# Designing a nanobody against a DUF2384 domain-containing protein

The target was a DUF2384 domain-containing protein from Pseudomonadaceae.

Target sequence: MRKKPSVRKQSVPLSSGQYNKVLERAISVFGNQKLAEEWLGRPCRYFNGEMPSAIITDPVGLQAVEAYLQRIEHGVYQ

Starting nanobody, numbered sequentially along the chain: QLQLVESGGGLVQAGGSMRLSCAASRNFDGVLTGWHRQAPGKQRELVAKIYYDSTSYADSVKGRFTISRDNTKNTVYLQMNSLKVEDTAVYYCAALDFETDEPYWGQGTQVTVSS

Here is the predicted structure of the unmutated complex.
Amino acid sequence: MRKKPSVRKQSVPLSSGQYNKVLERAISVFGNQKLAEEWLGRPCRYFNGEMPSAIITDPVGLQAVEAYLQRIEHGVYQ
Amino acid sequence: QLQLVESGGGLVQAGGSMRLSCAASRNFDGVLTGWHRQAPGKQRELVAKIYYDSTSYADSVKGRFTISRDNTKNTVYLQMNSLKVEDTAVYYCAALDFETDEPYWGQGTQVTVSS
């Protein structure tokens, strides 16, 4: 199981607006906030073993996670 | 690998009820399961989904359709009540395993609602 990177370098949070948008979309996919947050903090094979919460701190990673969730939300599994 | 087999489709009068079944070749742990439908000339749309105990529905079927799961039989159901002609479609069972990120689809079953 992959650990989060060092808190000092990767604990700088997204803006609350960016995080909240990702969380809202994850809730639509997983059904509630608890399940959505569990997924966000779990290493994900689609993202090469990275936690979604770790990669959304980068603009490219944010776009990738949002696109993934948007596809799943609408039943597009690719 | 996960195999999905739908059953229960057919012809039904408007206002009637029908239950679709989706039997899986293994359990649904970590698997998002759902029913999708595709009417002639339309894009396939998600109708209902279930992940653990959480369910959700398209607005067009809320209050009429119920998705449920029997883990002892590895089966997901779609109970369809108060059927309307616009519910006519091929219904597909689909699953996404979040541990492997692999999607799976059933063959589809036709539901035809006559007026």

Nothing was measured in a laboratory: every structure and outcome here is a computational prediction.

## 1. Y51->F

The substitution Y51->F, in the binder's CDR2, was predicted to diminish binding relative to the starting design. Both rings lay against target F30 and L35. Elsewhere, binder F98 lost target Y68, while contacts formed with target G75 and the R45 backbone. The tyrosine hydroxyl may have helped, although it had no evident bonding partner.

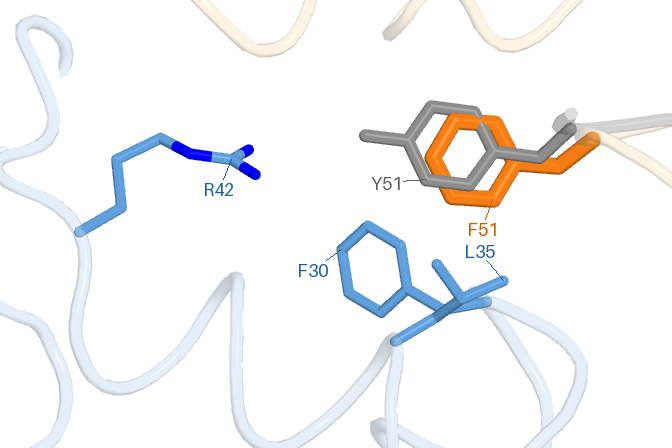
Y51->F near target F30, L35 and R42, with the old side chain gray, the new one orange and target residues blue. Throughout, dashed lines are the polar contacts of just the one model drawn; a bond that most other predictions lack is treated as absent in the text.

## 2. K49->S

With K49->S in CDR2, predicted affinity was far lower. The lysine had rested on target V29 and hydrogen-bonded to the backbone of target S28 and V29. The mutant could not be placed reliably on the target, and serine was probably too short to reach those backbone atoms.

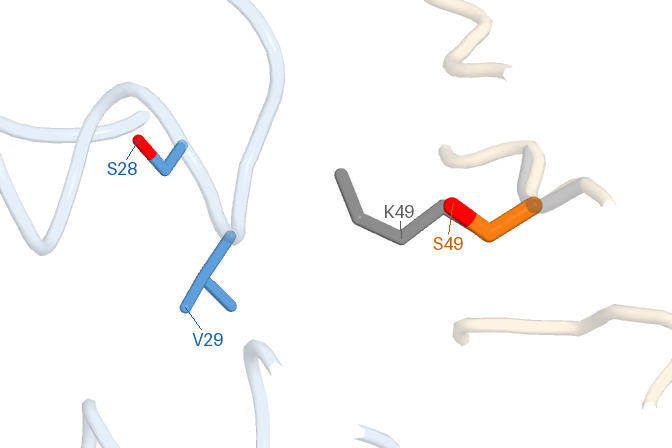
K49->S laid onto the earlier pose, beside target S28 and V29.

## 3. S54->L

Predicted affinity decreased sharply with S54->L, also in CDR2. The serine had sat against target G31 and hydrogen-bonded to target N32, both in a loop. No dependable arrangement emerged for the mutant. Leucine is bulkier and lacks a hydroxyl, so either crowding or the missing bond could have been responsible.

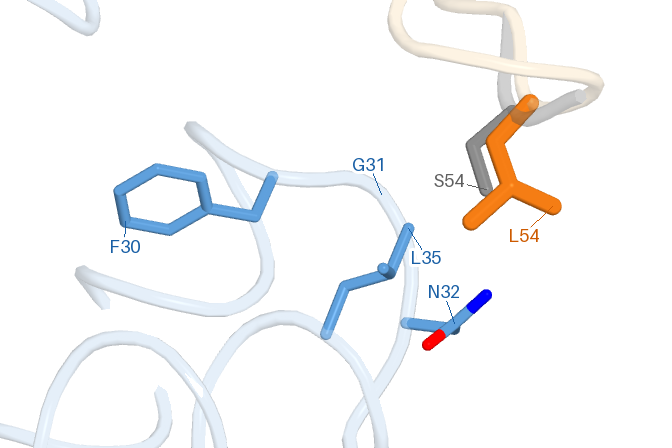
S54->L laid onto the earlier pose, with target F30, G31, N32 and L35.

## 4. Y51->L

Y51->L was predicted to diminish binding greatly. The tyrosine had covered target F30 and L35, whereas with leucine the binder's placement was uncertain. Since phenylalanine had cost less, this hydrophobic patch seemed to favor a broad aromatic face over a branched aliphatic chain.

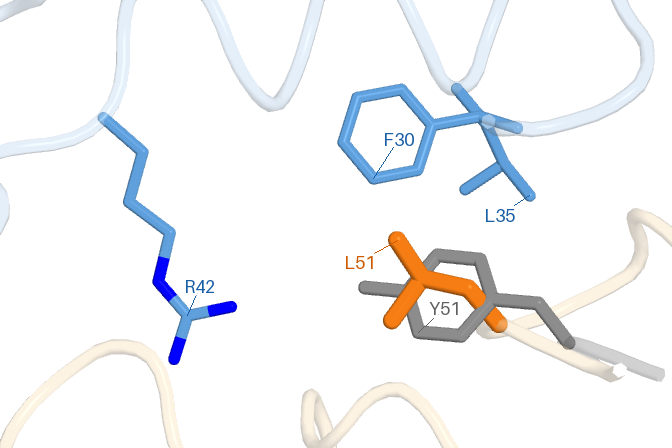
Y51->L beside target F30, L35 and R42.

## 5. T100->E

In CDR3, T100->E gave a much lower predicted affinity. The threonine had only grazed target R45, and the mutant yielded no trustworthy complex. A glutamate might have been expected to pair with that arginine, so the contacts did not explain the loss.

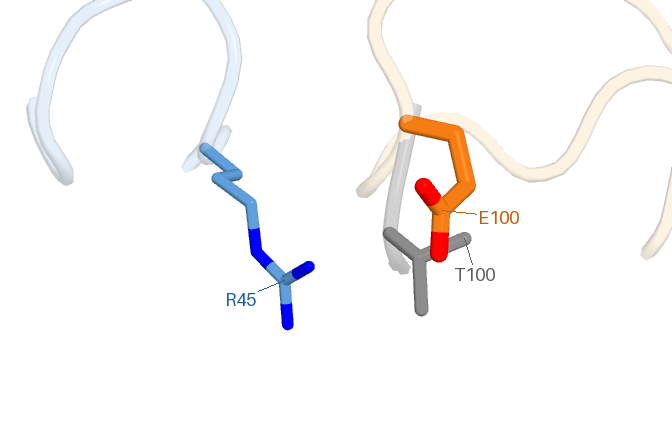
T100->E next to target R45.

## 6. Y51->M

For the CDR2 mutant Y51->M, predicted affinity decreased steeply. Its position on the target was unresolved. Methionine is hydrophobic and flexible, but apparently could not replace a flat ring against target F30 and L35. The starting design remained the running best.

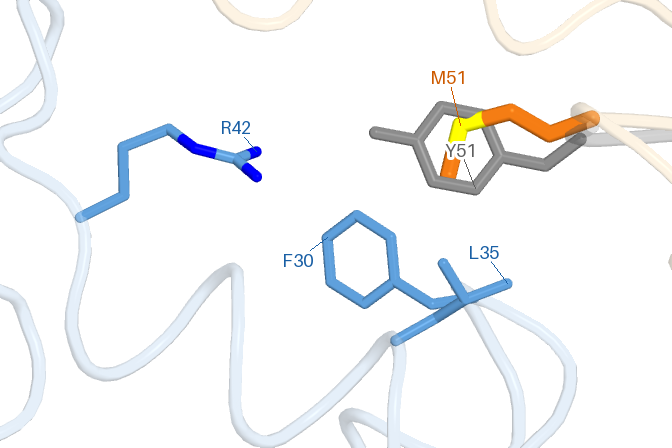
Y51->M laid onto the earlier pose, near target F30, L35 and R42.

## 7. P103->A

P103->A, in CDR3, was predicted to boost binding, and the mutant became the running best. Alanine kept proline's contact with target Y77. Binder L32 now met Y77 too, although binder D101 lost its hydrogen bond to target Y68. Removing the proline ring, which restricts the backbone, may have let the loop settle more comfortably.

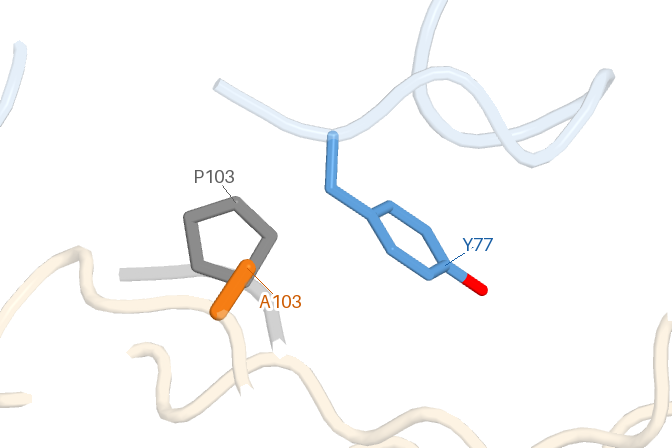
P103->A against target Y77.

## 8. Y51->F

On the design carrying A103, Y51->F again gave a lower predicted affinity. The ring still met target F30 and L35, and binder F98 again parted from target Y68. The same result in two backgrounds suggested that the hydroxyl mattered, perhaps by helping to position neighboring side chains.

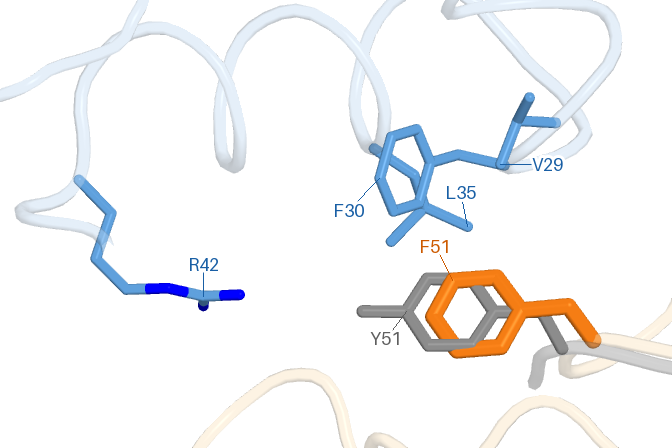
Y51->F among target V29, F30, L35 and R42.

## 9. Y51->P

Predicted affinity was far lower with Y51->P. Proline kept the contact with target F30 but not with L35. Binder L32 moved from target Y77 to F30, and binder F98 traded its packing against target Y68 for contact with W39 and a backbone hydrogen bond to Y68. These gains apparently could not offset the lost aromatic ring, and proline may also have distorted CDR2.

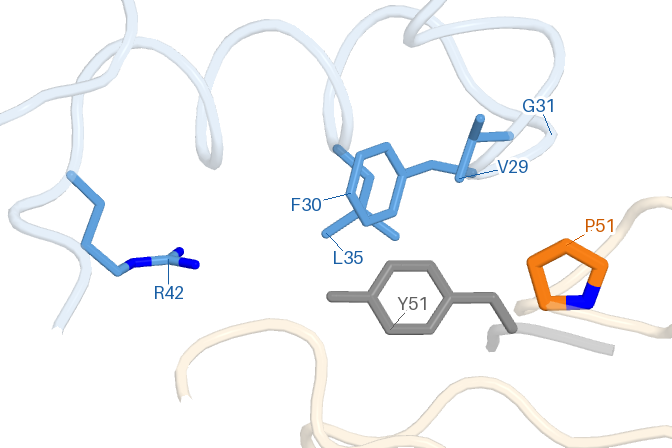
Y51->P with target V29, F30, G31, L35 and R42.

## 10. F98->L

Predicted affinity increased with F98->L in CDR3, which joined A103 in the running best. Phenylalanine had touched target F30 and Y68, whereas leucine touched F30 and W39. Hydrogen bonds formed from binder Y51 to target R42, from binder D101 to target Y68, and between the backbones of binder E99 and target R45. Binder L32 and A94 lost target Y77. The smaller hydrophobic side chain may have allowed nearby polar groups to approach their partners.

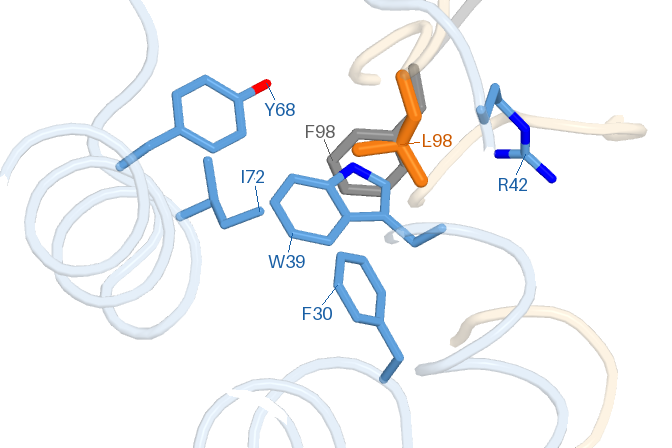
F98->L among target F30, W39, R42, Y68 and I72.

## 11. Y51->W

Y51->W left predicted affinity about the same and was not kept. Tryptophan retained target F30 and L35 and added W39, but gave up the hydrogen bond to R42. Binder D101 gained a salt bridge with target R71 and binder A94 regained target Y77, while binder S54, L96 and L98 lost packing contacts. Gains and losses seemed to balance. Like tyrosine, tryptophan combines an aromatic face with a polar group, which may be why it was tolerated.

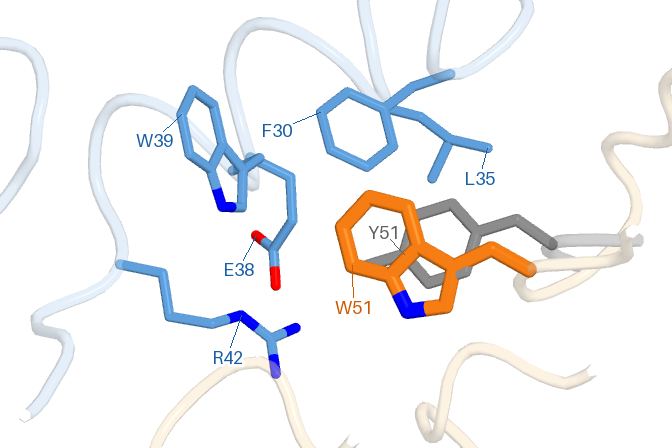
Y51->W near target F30, L35, E38, W39 and R42.

## 12. D101->N

The CDR3 substitution D101->N was predicted to diminish binding. Asparagine preserved the packing against target Y46 and Y68 and the hydrogen bond to Y68. Elsewhere, binder L32 gained target F30 and binder L98 lost target W39. Because aspartate and asparagine are similar in shape, the negative charge may have been useful near the target's arginines, though the direct contacts did not show why.

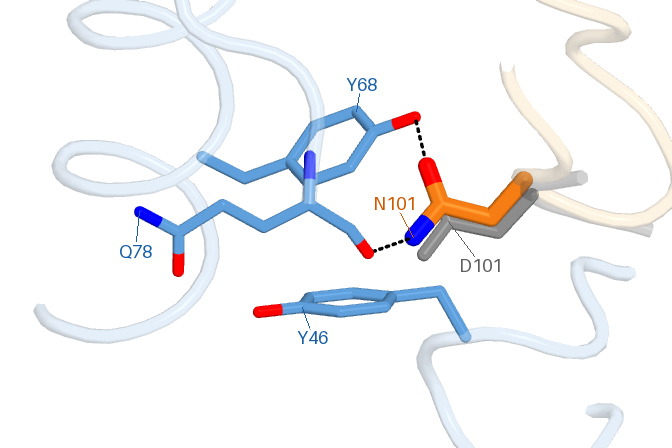
D101->N beside target Y46, Y68 and Q78.

## 13. Y51->I

With Y51->I, predicted affinity decreased greatly. Tyrosine had offered packing against target F30 and L35 plus a hydrogen bond to R42, and the mutant had no convincing placement. Isoleucine thus behaved like leucine, methionine and proline, strengthening the inference that hydrophobicity alone was insufficient here.

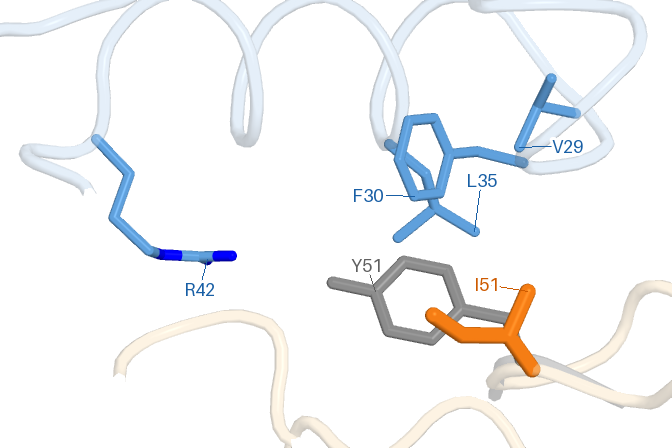
Y51->I with target V29, F30, L35 and R42.

## 14. T100->R

Predicted affinity was essentially unchanged by T100->R, so the running best kept its threonine. That residue had by now made a backbone hydrogen bond to target R45. Arginine instead lay against R45, bringing like charges together, and binder L32 picked up target F30. Added packing may have offset the repulsion. Given the heavy cost of glutamate in the starting design, simple charge pairing was a poor guide at this position.

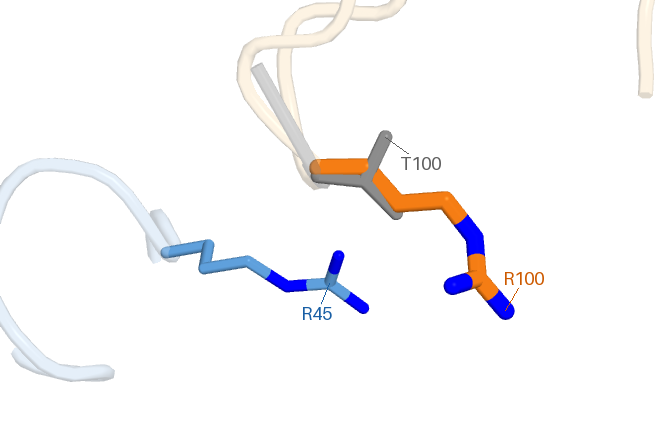
T100->R alongside target R45.

## 15. L96->F

L96->F, in CDR3, gave a higher predicted affinity and was carried forward with L98 and A103. Leucine had contacted target I72 and Y77. The binder shifted, and phenylalanine nestled among the target's helical residues Y68, R71, I72 and V76. Binder L32 also gained target V29, F30 and I72.

In exchange, binder H36 lost target G75, binder L98 lost target W39, and binder Y51 lost its hydrogen bond to target R42. The larger ring probably filled this mostly nonpolar surface more completely, though the repositioning may have contributed too.

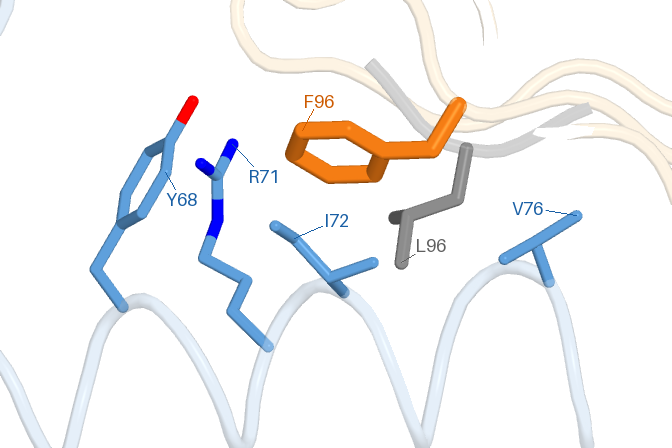
L96->F with the old binder laid onto the new pose, among target Y68, R71, I72 and V76.

## 16. G34->M

In CDR1, G34->M was predicted to diminish binding severely. Glycine had made only glancing contact with target V76. Methionine met target E73 in a shifted complex, where binder H36 and L46 also engaged E73. H36 lost its hydrogen bond to the target V76 backbone and its contacts with target Y77 and Q78. Having no side chain, glycine probably left room for the target's C-terminal end.

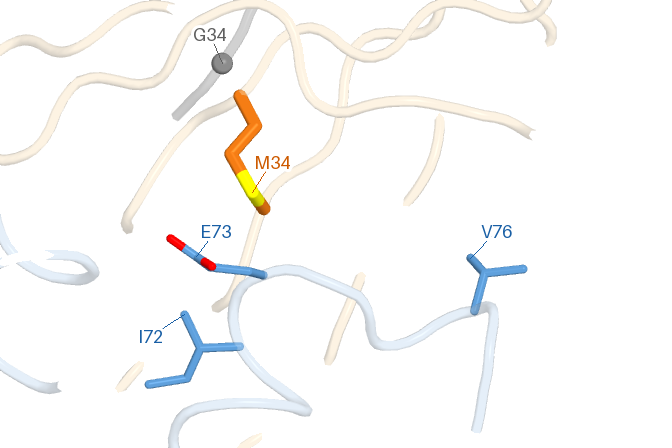
G34->M near target I72, E73 and V76.

## 17. A95->F

Predicted affinity decreased with A95->F in CDR3. Both residues merely brushed target V76, so the contacts offered no explanation. Unlike the phenylalanine at neighboring binder position 96, this one added bulk without engaging more of the target.

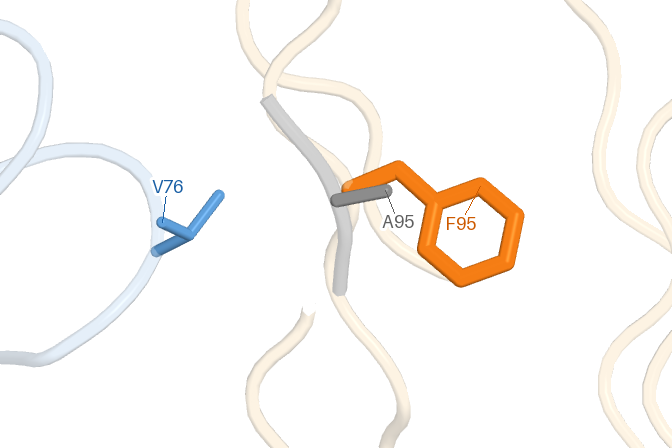
A95->F beside target V76.

## 18. L32->V

The CDR1 mutant L32->V had a far lower predicted affinity. Leucine had spanned target V29, F30 and I72, while valine reached only F30 and I72. The binder shifted, its L46 touching target E73 and its K49 forming a salt bridge there, while its H36 let go of target V76, Y77 and Q78. Leucine's extra length seemed to help hold an orientation worth more than the new salt bridge.

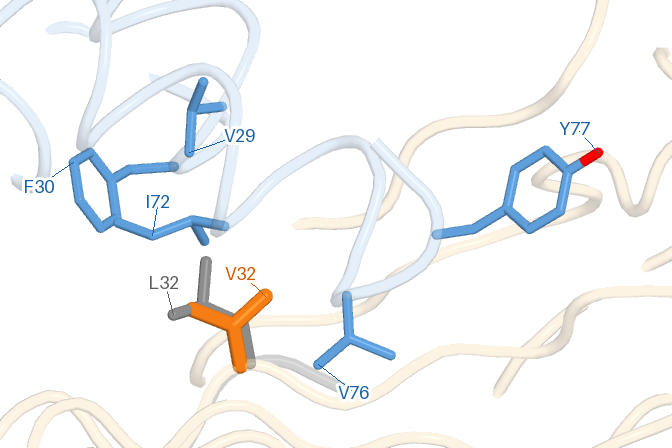
L32->V among target V29, F30, I72, V76 and Y77.

## 19. D101->W

D101->W was predicted to diminish binding drastically. Aspartate had lain against target Y46 and Y68, with a hydrogen bond to Y68 and a backbone hydrogen bond to R71. The mutant's binding geometry was uncertain. Tryptophan removed the charge, as asparagine had, and was probably also too large for the site.

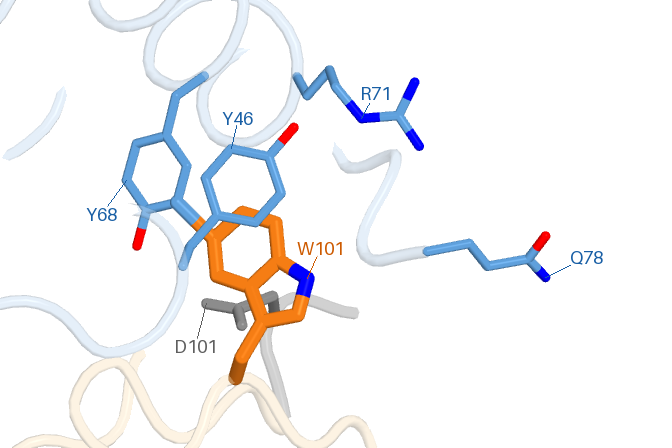
D101->W near target Y46, Y68, R71 and Q78.

## The final design and the target's preferences

The best design overall was mutant 15, combining P103->A, F98->L and L96->F, all in CDR3. Its predicted affinity was far higher than that of the starting design, and its interface was modelled with confidence.

Final sequence: QLQLVESGGGLVQAGGSMRLSCAASRNFDGVLTGWHRQAPGKQRELVAKIYYDSTSYADSVKGRFTISRDNTKNTVYLQMNSLKVEDTAVYYCAAFDLETDEAYWGQGTQVTVSS

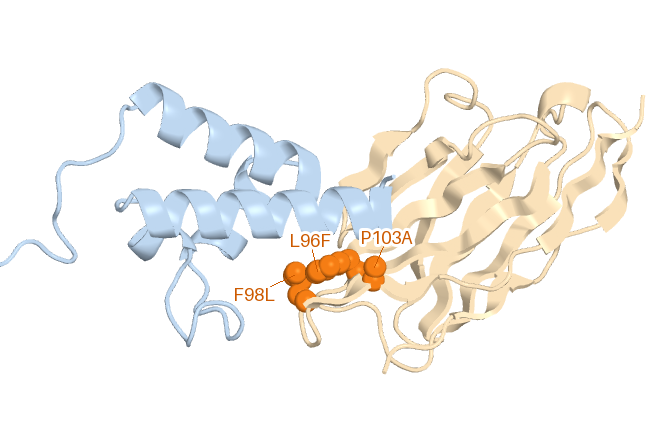
The whole final complex, with the target pale blue, the binder pale orange and the side chains that differ from the start as orange spheres.

The predictions favored close hydrophobic packing around target V29, F30, L35, Y68, I72 and V76. On the binder, this meant phenylalanine at 96, leucine at 32 and 98, and tyrosine or tryptophan at 51. Alanine was preferred to proline at binder position 103, which ended up against target G75.

Polar contacts bordered this core. The predictions favored binder K49 for reaching the target S28 backbone, a small S54 against target G31, and a compact, negatively charged D101 beside target Y46 and Y68. Binder framework residues H36, R44, L46 and W105 held the target's end, from G75 to Q78, although alternatives to them were not tested.

In the binder, the predictions argued against nonaromatic residues at 51, shorter side chains at 32 and 49, added bulk at 34, 54, 95 and 101, asparagine at 101, and glutamate at 100. They favored keeping the CDR2 anchors intact and matching each hydrophobic side chain in CDR3 to the space the target offered.